# A nanobody against L-rhamnose mutarotase

A tryptophan, with its broad aromatic ring, sits in a loop of L-rhamnose mutarotase from an Acidobacteriota bacterium. Together with charged and nonpolar residues on nearby helices, it forms the site considered here for a nanobody. Every structure and binding outcome below comes from computational prediction, and none is measured.

Target sequence: MRQAFILTIRPGMEERYRETHRAVWPELIVEASRAGIRNHSSFVNGRTVFVYVEADNIDEANEKLMQVPIKLRWNKFMEDILEPGSTPLEEVFHMD

Starting nanobody: EVQLVESGGGLVQAGGSLRLSCVASGITLEDDILAWYRQPPGNERDWVATIVDDYTIYADSVKGRFTVSRDNAKNTLYLQMNSLEPEDTATYYCWDYDERIWGQGTLVTVSS

In silico complex, binder last:
């Protein structure tokens, strides 16, 4: 299954967003993989972030990951960098 | 001044055990996200283990052999290393994610 959504970077935090994602915490990568995330890409244009994620079951993976303490600390860490909320995107085409 | 100081490293035979300590001064560790990293000779630093509150996370290469813990009263982070192997030879560093500081490192050498 595939999921995509948009996040918004707070004004002036564009480089800070890039810095934190060049060195994502190894613990978070391990826990995301254990939750079933196979692919995670973040793309940036200005203050807009496009996130793409793959998993066998997206809802299960997200639910598991939100119960992991290191993910909650990452989310808190990101509160000063990202505006709250996300914009879900509809998949309108897929090719293997 | 804010410092993290590691100790407890040394030379040990394969299969042996060591306990590393990381003592903080100038800061309080209690609510911080704390980790151990290691740098094998000629390589980059690799993540080893992390503790956040009472939750612990380990790299696959050390899971089941290493245990991270802390004693808030002593402001100290620990790494108990059991069943040591030659590939565990490295300089071990403690890291505080909240304060963004490294310790100076303590050398562990595992001989066969």
């Amino acid at each position: 299954m595939r999921q995509a959504f948009i996040l918004t970077i707070r004004p002036g935090m564009e480089e800070r967003y890039r810095e934190t994602h060049r060195a994502v915490w190894p613990e978070l990568i391990v826990e995301a993989s254990r939750a079933g995330i196979r692919n995670h890409s973040s793309f940036v244009n200005g203050r807009t972030v496009f996130v793409y994620v793959e998993a066998d079951n997206i809802d299960e993976a997200n639910e598991k990951l939100m119960q992991v303490p290191i993910k909650l600390r990452w989310n808190k860490f990101m509160e000063d960098i990202l505006e709250p909320g996300s914009t879900p995107l509809e998949e309108v085409f897929h090719m293997d | 001044e804010v410092q993290l100081v590691e100790s407890g490293g040394g030379l040990v035979q394969a299969g042996g055990s060591l306990r590393l300590s990381c003592v903080a001064s100038g800061i309080t560790l209690e609510d911080d996200i704390l980790a151990w990293y290691r740098q094998p000779p000629g390589n980059e630093r690799d993540w080893v283990a992390t503790i956040v509150d009472d939750y612990t996370i380990y790299a696959d290469s050390v899971k089941g052999r290493f245990t991270v813990s802390r004693d808030n009263a002593k402001n100290t982070l620990y790494l108990q290393m059991n069943s040591l192997e030659p590939e565990d030879t490295a300089t071990y560093y403690c890291w505080d994610y909240d304060e963004r500081i490294w310790g100076q490192g303590t050398l562990v050498t595992v001989s066969s």

Numbering runs sequentially along each chain and follows no antibody scheme. Each candidate makes changes to the nanobody and is compared with the parent sequence, the best design up to that point.

## The surface around Trp25 and Glu27

The nanobody's Thr50 packs and hydrogen-bonds with target Glu27, while its Asp98 grazes target Arg73. What follows from serine in place of Thr50 and leucine in place of Asp98?

Prediction: A gain, and this candidate becomes the parent sequence. Ser50 keeps both interactions with Glu27, and Leu98 settles against target Trp25 and Phe77. Covering those rings may help, though the two changes are not tested separately.

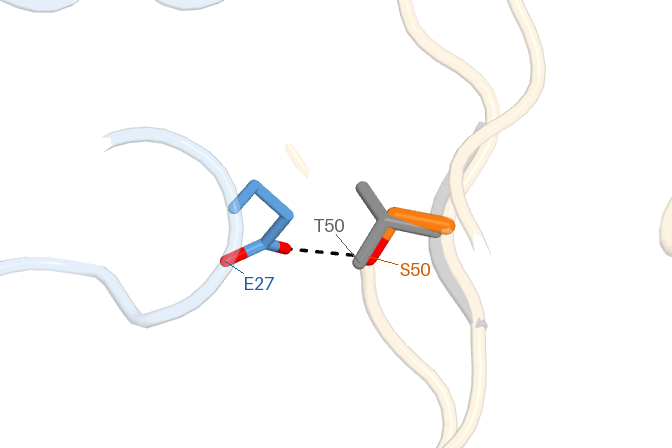
Serine in place of Thr50 beside Glu27, with the old side chain gray, the new one orange and target residues blue. Dashes in these pictures mark polar contacts in a single prediction; the description keeps to bonds found in a majority of the models.

## CDR1 and CDR2 along the helices

Asp53 touches target Pro69 and forms a salt bridge with Arg73. Tyr55 packs on target Pro69 and Glu31, hydrogen-bonding to the latter. How do glutamate in place of Asp53 and leucine in place of Tyr55 fare?

Prediction: The candidate ranks far worse, with no reliable bound arrangement. Glutamate keeps the charge but reaches farther, and leucine cannot hydrogen-bond to Glu31. Either could matter.

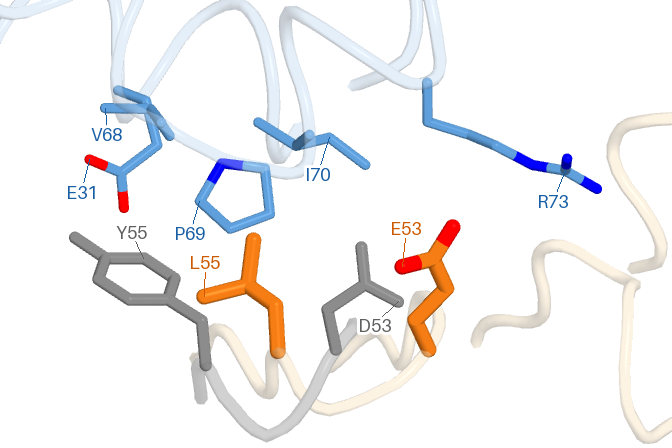
Glutamate in place of Asp53 and leucine in place of Tyr55, with target Glu31, Pro69 and Arg73.

Ile33 rests on target Trp25 and Arg73, and Ser50 bonds to Glu27. What about alanine in place of Ile33 with threonine in place of Ser50?

Prediction: A large loss, and the model cannot place the nanobody confidently. Threonine is accommodated in the starting design, so suspicion falls on alanine, which is probably too short to cover Trp25.

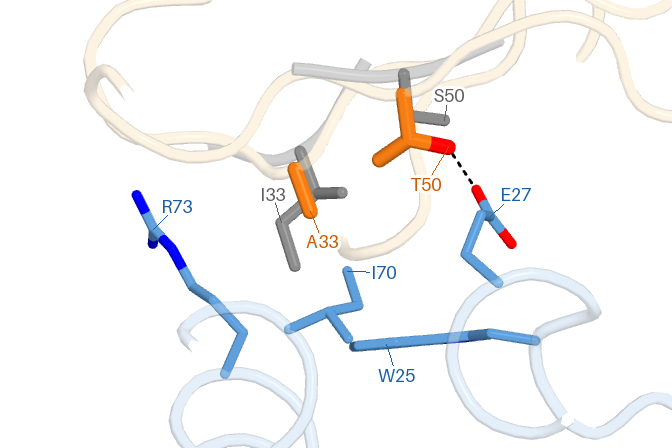
Alanine in place of Ile33 and threonine in place of Ser50, near target Trp25, Glu27 and Arg73.

The backbone of the nanobody's Glu30 hydrogen-bonds to Arg73, and Tyr55 meets Glu31 and Pro69. Where does alanine in place of Glu30 lead, paired with leucine in place of Tyr55?

Prediction: Far down the ranking, without a dependable complex. Alanine can still make a backbone bond, so leucine, common to two large losses, is the likelier cause.

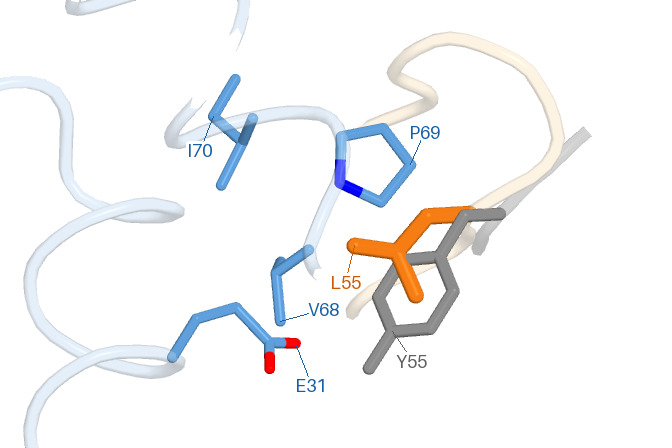
Leucine in place of Tyr55, overlaid on the parent's pose, with target Glu31, Val68 and Pro69.

Ile33 lies against Trp25 and Arg73, while Arg100 pairs with target Glu19 but sits near the like-charged Arg16. What is expected of tryptophan in place of Ile33 and lysine in place of Arg100?

Prediction: This pair ranks far worse. Trp33 packs on Trp25, Glu27 and Ile70 and hydrogen-bonds to Glu27, while Lys100 finds no lasting partner. Contacts with target Arg34 appear, but the nanobody's Glu30 loses its bond to Arg73, Trp47 its bond to Glu27, and Val52 its hold on Pro69. The bulky ring may shift the whole fit.

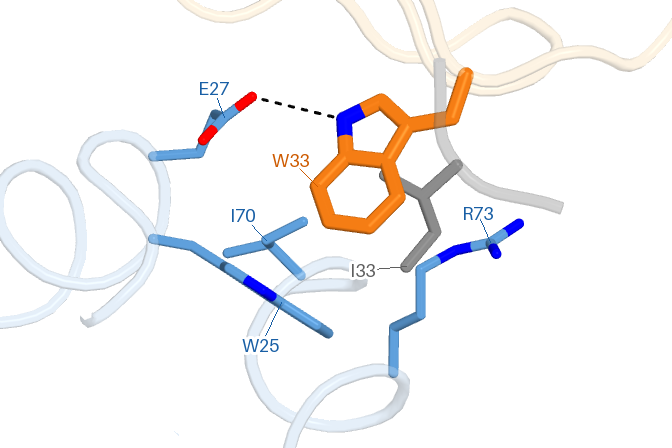
Tryptophan in place of Ile33 among target Trp25, Glu27, Ile70 and Arg73.

## The reach of CDR2 and CDR3

Tyr55 contacts Glu31 and Pro69, and Leu98 lies on Trp25 and Phe77. What comes of serine in place of Tyr55 and tyrosine in place of Leu98?

Prediction: The ranking holds about level, and the parent sequence stays. Ser55 touches only Pro69, while Tyr98 keeps the aromatic packing and adds a hydrogen bond to Arg73. The effects may cancel, but the bond to Glu31 appears dispensable here.

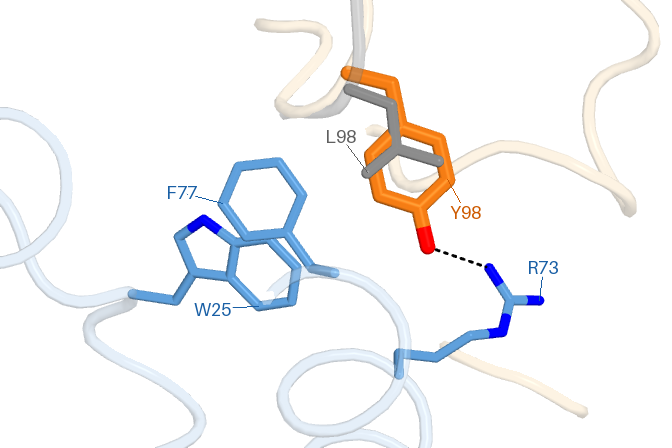
Tyrosine in place of Leu98, with target Trp25, Arg73 and Phe77.

Val52 packs on Pro69 and Arg73, whereas Tyr58 only brushes Arg34. How does the design respond to serine in place of Val52 and methionine in place of Tyr58?

Prediction: With a large loss and no trustworthy docking. A small polar serine plausibly suits the nonpolar Pro69 poorly, although methionine may share the blame.

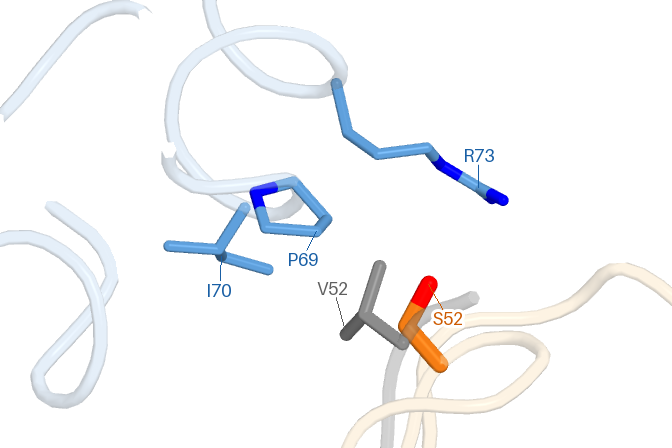
Serine in place of Val52, near target Pro69, Ile70 and Arg73.

Ile57 touches Glu27 and Ile70. Tyr97 lies across target Trp25, Pro26 and Glu27 and hydrogen-bonds to Glu27. What happens with valine in place of Ile57 and phenylalanine in place of Tyr97?

Prediction: The candidate ranks far worse, its placement uncertain. Both changes look conservative, but valine shortens a packing side chain and phenylalanine lacks the hydroxyl that can bond to Glu27.

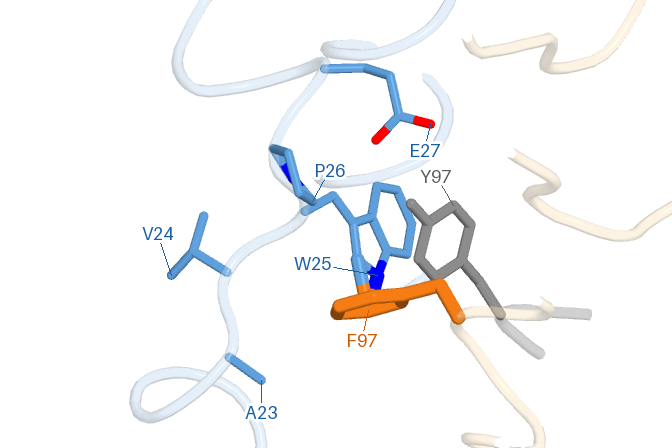
Phenylalanine in place of Tyr97, with target Trp25, Pro26 and Glu27.

Ser50 and Tyr97 both hydrogen-bond to Glu27. What is the effect of arginine in place of Ser50 and phenylalanine in place of Tyr97?

Prediction: A steep loss, with no convincing complex. Arginine complements Glu27 in charge but may not fit where serine sits, and phenylalanine again removes a hydrogen-bond donor.

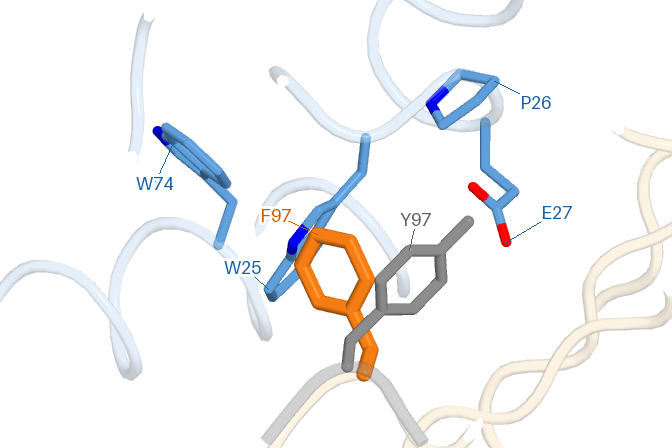
Phenylalanine in place of Tyr97, overlaid on the parent's pose, near target Trp25, Pro26 and Glu27.

Asp53 meets Pro69 and Arg73, and Tyr97 spans Trp25 to Glu27. How do glycine in place of Asp53 and serine in place of Tyr97 compare?

Prediction: They rank far worse, and no binding arrangement is well supported. Glycine gives up the salt bridge, and serine is probably too short to stand in for tyrosine.

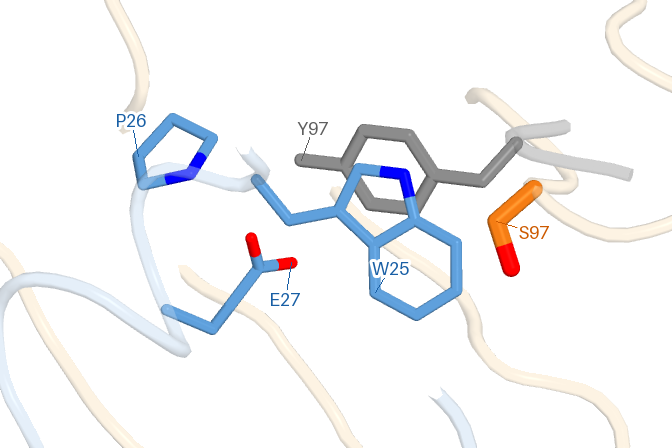
Serine in place of Tyr97, overlaid on the parent's pose, beside target Trp25, Pro26 and Glu27.

Val52 touches Pro69 and Arg73, Tyr97 covers Trp25 to Glu27, and Glu99 has no stable target contact. What results from isoleucine in place of Val52, arginine in place of Tyr97 and aspartate in place of Glu99?

Prediction: Little change, so the parent sequence is kept. Ile52 packs on Pro69 and Ile70, Arg97 lies on Trp25 and forms a salt bridge with Glu27, and Asp99 stays unengaged. Arginine seems able to take over tyrosine's role, being both long and a hydrogen-bond donor.

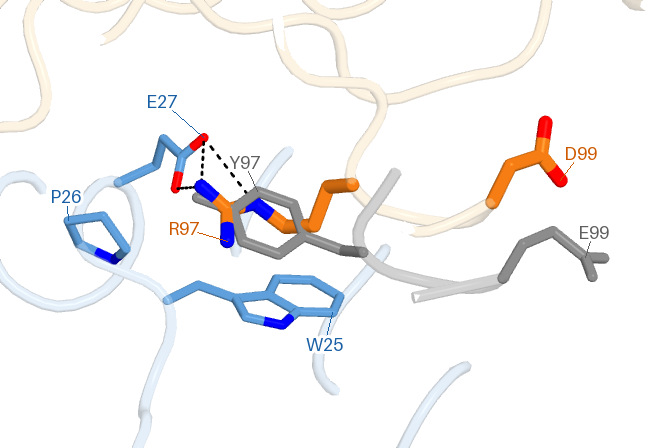
Arginine in place of Tyr97 and aspartate in place of Glu99, with target Trp25, Pro26 and Glu27.

Val52 and Tyr97 have those same contacts, and Leu98 rests on Trp25 and Phe77. What about isoleucine in place of Val52, arginine in place of Tyr97 and aspartate in place of Leu98?

Prediction: This candidate ranks better and becomes the parent sequence. Ile52 and Arg97 engage as in the previous candidate, while Asp98 only skims Arg73. The nanobody's Asp31 takes over from Glu30 in bonding to Arg73, Ile33 reaches Ile70, and Tyr55 reaches target Val68.

The previous candidate differs at both 98 and 99, so neither position earns sole credit. The contacts do not explain why giving up leucine's packing accompanies a gain.

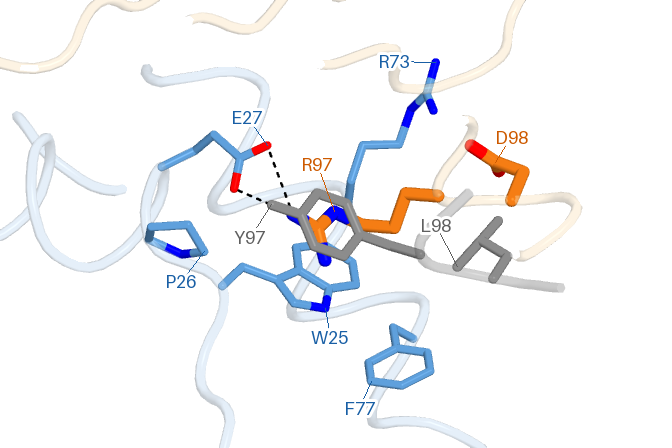
Arginine in place of Tyr97 and aspartate in place of Leu98, with target Trp25, Glu27, Arg73 and Phe77.

## CDR2 between Glu31 and Pro69

Ser50 bonds to Glu27, and Tyr55 packs on Glu31, Val68 and Pro69 with a hydrogen bond to Glu31. How do tyrosine in place of Ser50 and phenylalanine in place of Tyr55 fare?

Prediction: A large loss, leaving the complex unresolved. Tyrosine may crowd position 50, as arginine may have, while phenylalanine drops the hydroxyl facing Glu31.

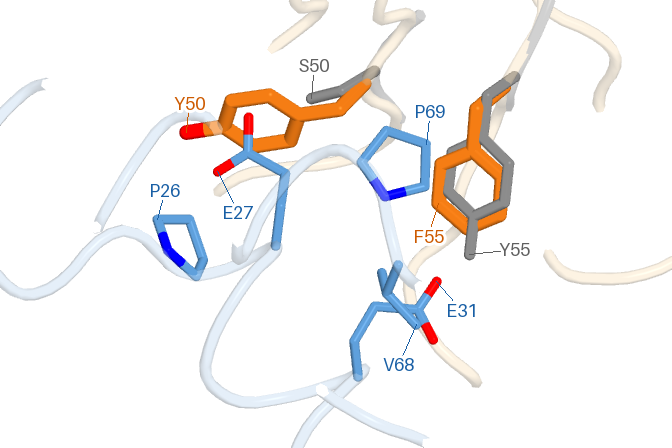
Tyrosine in place of Ser50 and phenylalanine in place of Tyr55, overlaid on the parent's pose, with target Glu27, Glu31 and Pro69.

Ile52 sits on Pro69 and Ile70, next to Tyr55 on Glu31, Val68 and Pro69. What follows from tryptophan in place of Ile52 and proline in place of Tyr55?

Prediction: The pair ranks far worse and yields no credible fit. Tryptophan may be too large, and proline may distort the loop.

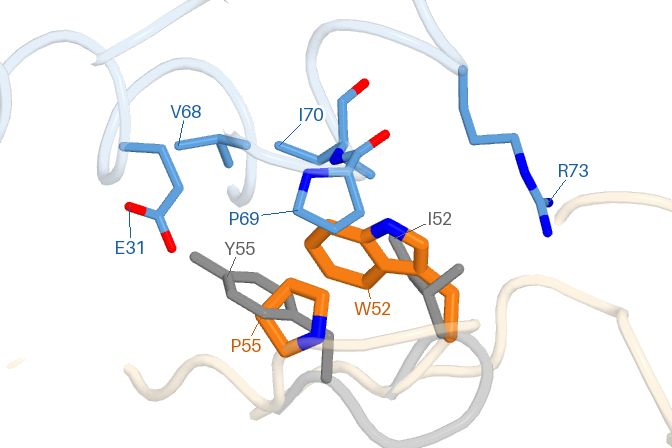
Tryptophan in place of Ile52 and proline in place of Tyr55, overlaid on the parent's pose, near target Glu31, Pro69 and Ile70.

Ile57 packs on Glu27, Glu31 and Ile70, the Tyr58 backbone bonds to Arg34, and Asp98 grazes Arg73. What is expected of proline in place of Ile57, threonine in place of Tyr58 and proline in place of Asp98?

Prediction: The loss is large. Pro57 touches only Glu27, Thr58 keeps the backbone bond, and Pro98 has no steady partner. Ile52 trades Pro69 for Arg73, which also pairs with Asp53. Thinner packing and constrained backbones are plausible causes.

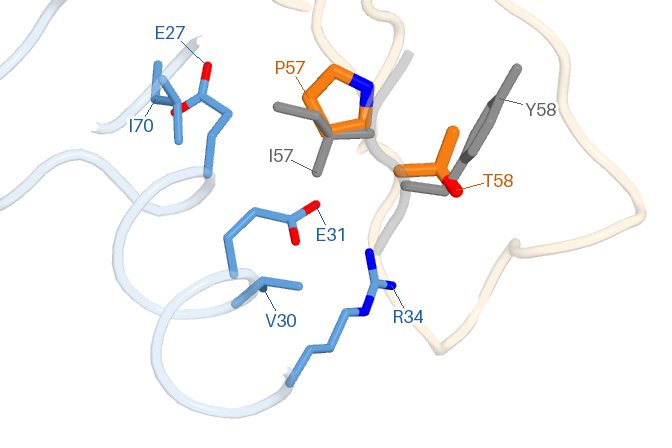
Proline in place of Ile57 and threonine in place of Tyr58, with target Glu27, Glu31, Arg34 and Ile70.

Asp31 bonds to Arg73 through its backbone, and Tyr55 contacts Glu31, Val68 and Pro69. Where do serine in place of Asp31 and lysine in place of Tyr55 land?

Prediction: The candidate ranks worse. Ser31 preserves the backbone bond, but Lys55 touches only Pro69 and forms no salt bridge with Glu31. Losing the ring's packing may contribute, as may removing a negative charge near Arg73.

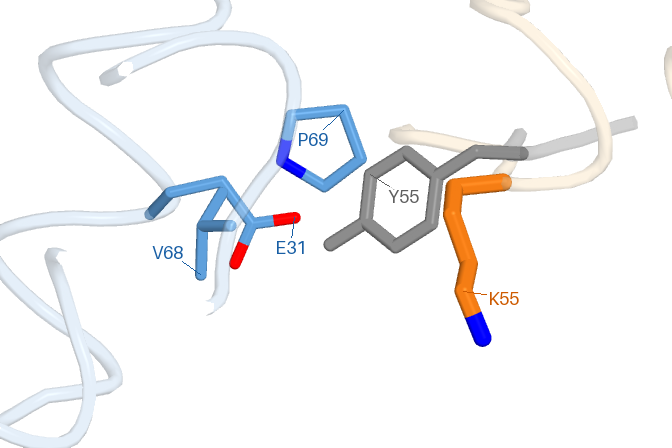
Lysine in place of Tyr55, with target Glu31, Val68 and Pro69.

## The whole interface

The best design overall carries serine in place of Thr50, isoleucine in place of Val52 and arginine in place of Tyr97, with position 98 back at its original aspartate. It ranks far better than the start, and its interface is modelled with confidence.

Final nanobody: EVQLVESGGGLVQAGGSLRLSCVASGITLEDDILAWYRQPPGNERDWVASIIDDYTIYADSVKGRFTVSRDNAKNTLYLQMNSLEPEDTATYYCWDRDERIWGQGTLVTVSS

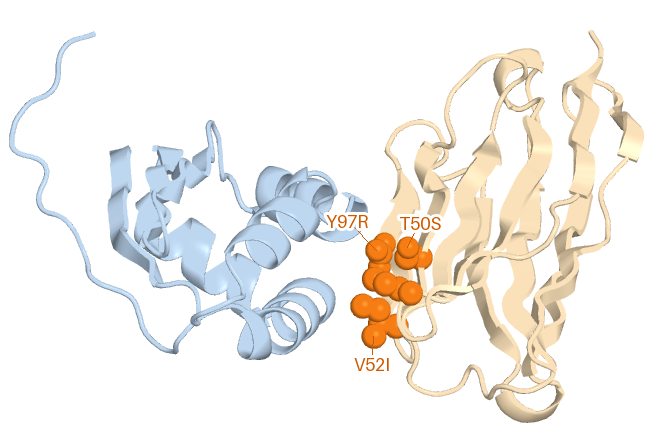
The final complex, with the target pale blue, the nanobody pale orange and side chains that differ from the start as orange spheres.

At target Trp25 and Glu27, the predictions favor a small hydroxyl side chain at nanobody position 50 and a long donor at 97, either arginine or tyrosine. Framework Trp47 packs alongside on Pro26, Glu27 and Val30.

Around target Pro69 and Ile70, they favor medium, branched nonpolar residues: isoleucine at 33 and 57, and isoleucine or valine at 52. Tyrosine at 55 links Glu31 to Val68 and Pro69, though serine is tolerated in one pairing. At the edges, the backbones of Asp31 and Tyr58 bond to target Arg73 and Arg34 respectively, and Asp60 forms a salt bridge with Arg34. Position 98 accepts varied chemistry.

The predictions disfavor bulk at 50, very small or very large residues at 33 and 52, phenylalanine or serine at 97, leucine at 55, and proline at 55 or 57. Each warning rests on changes made in combination, so it applies less firmly to any change alone.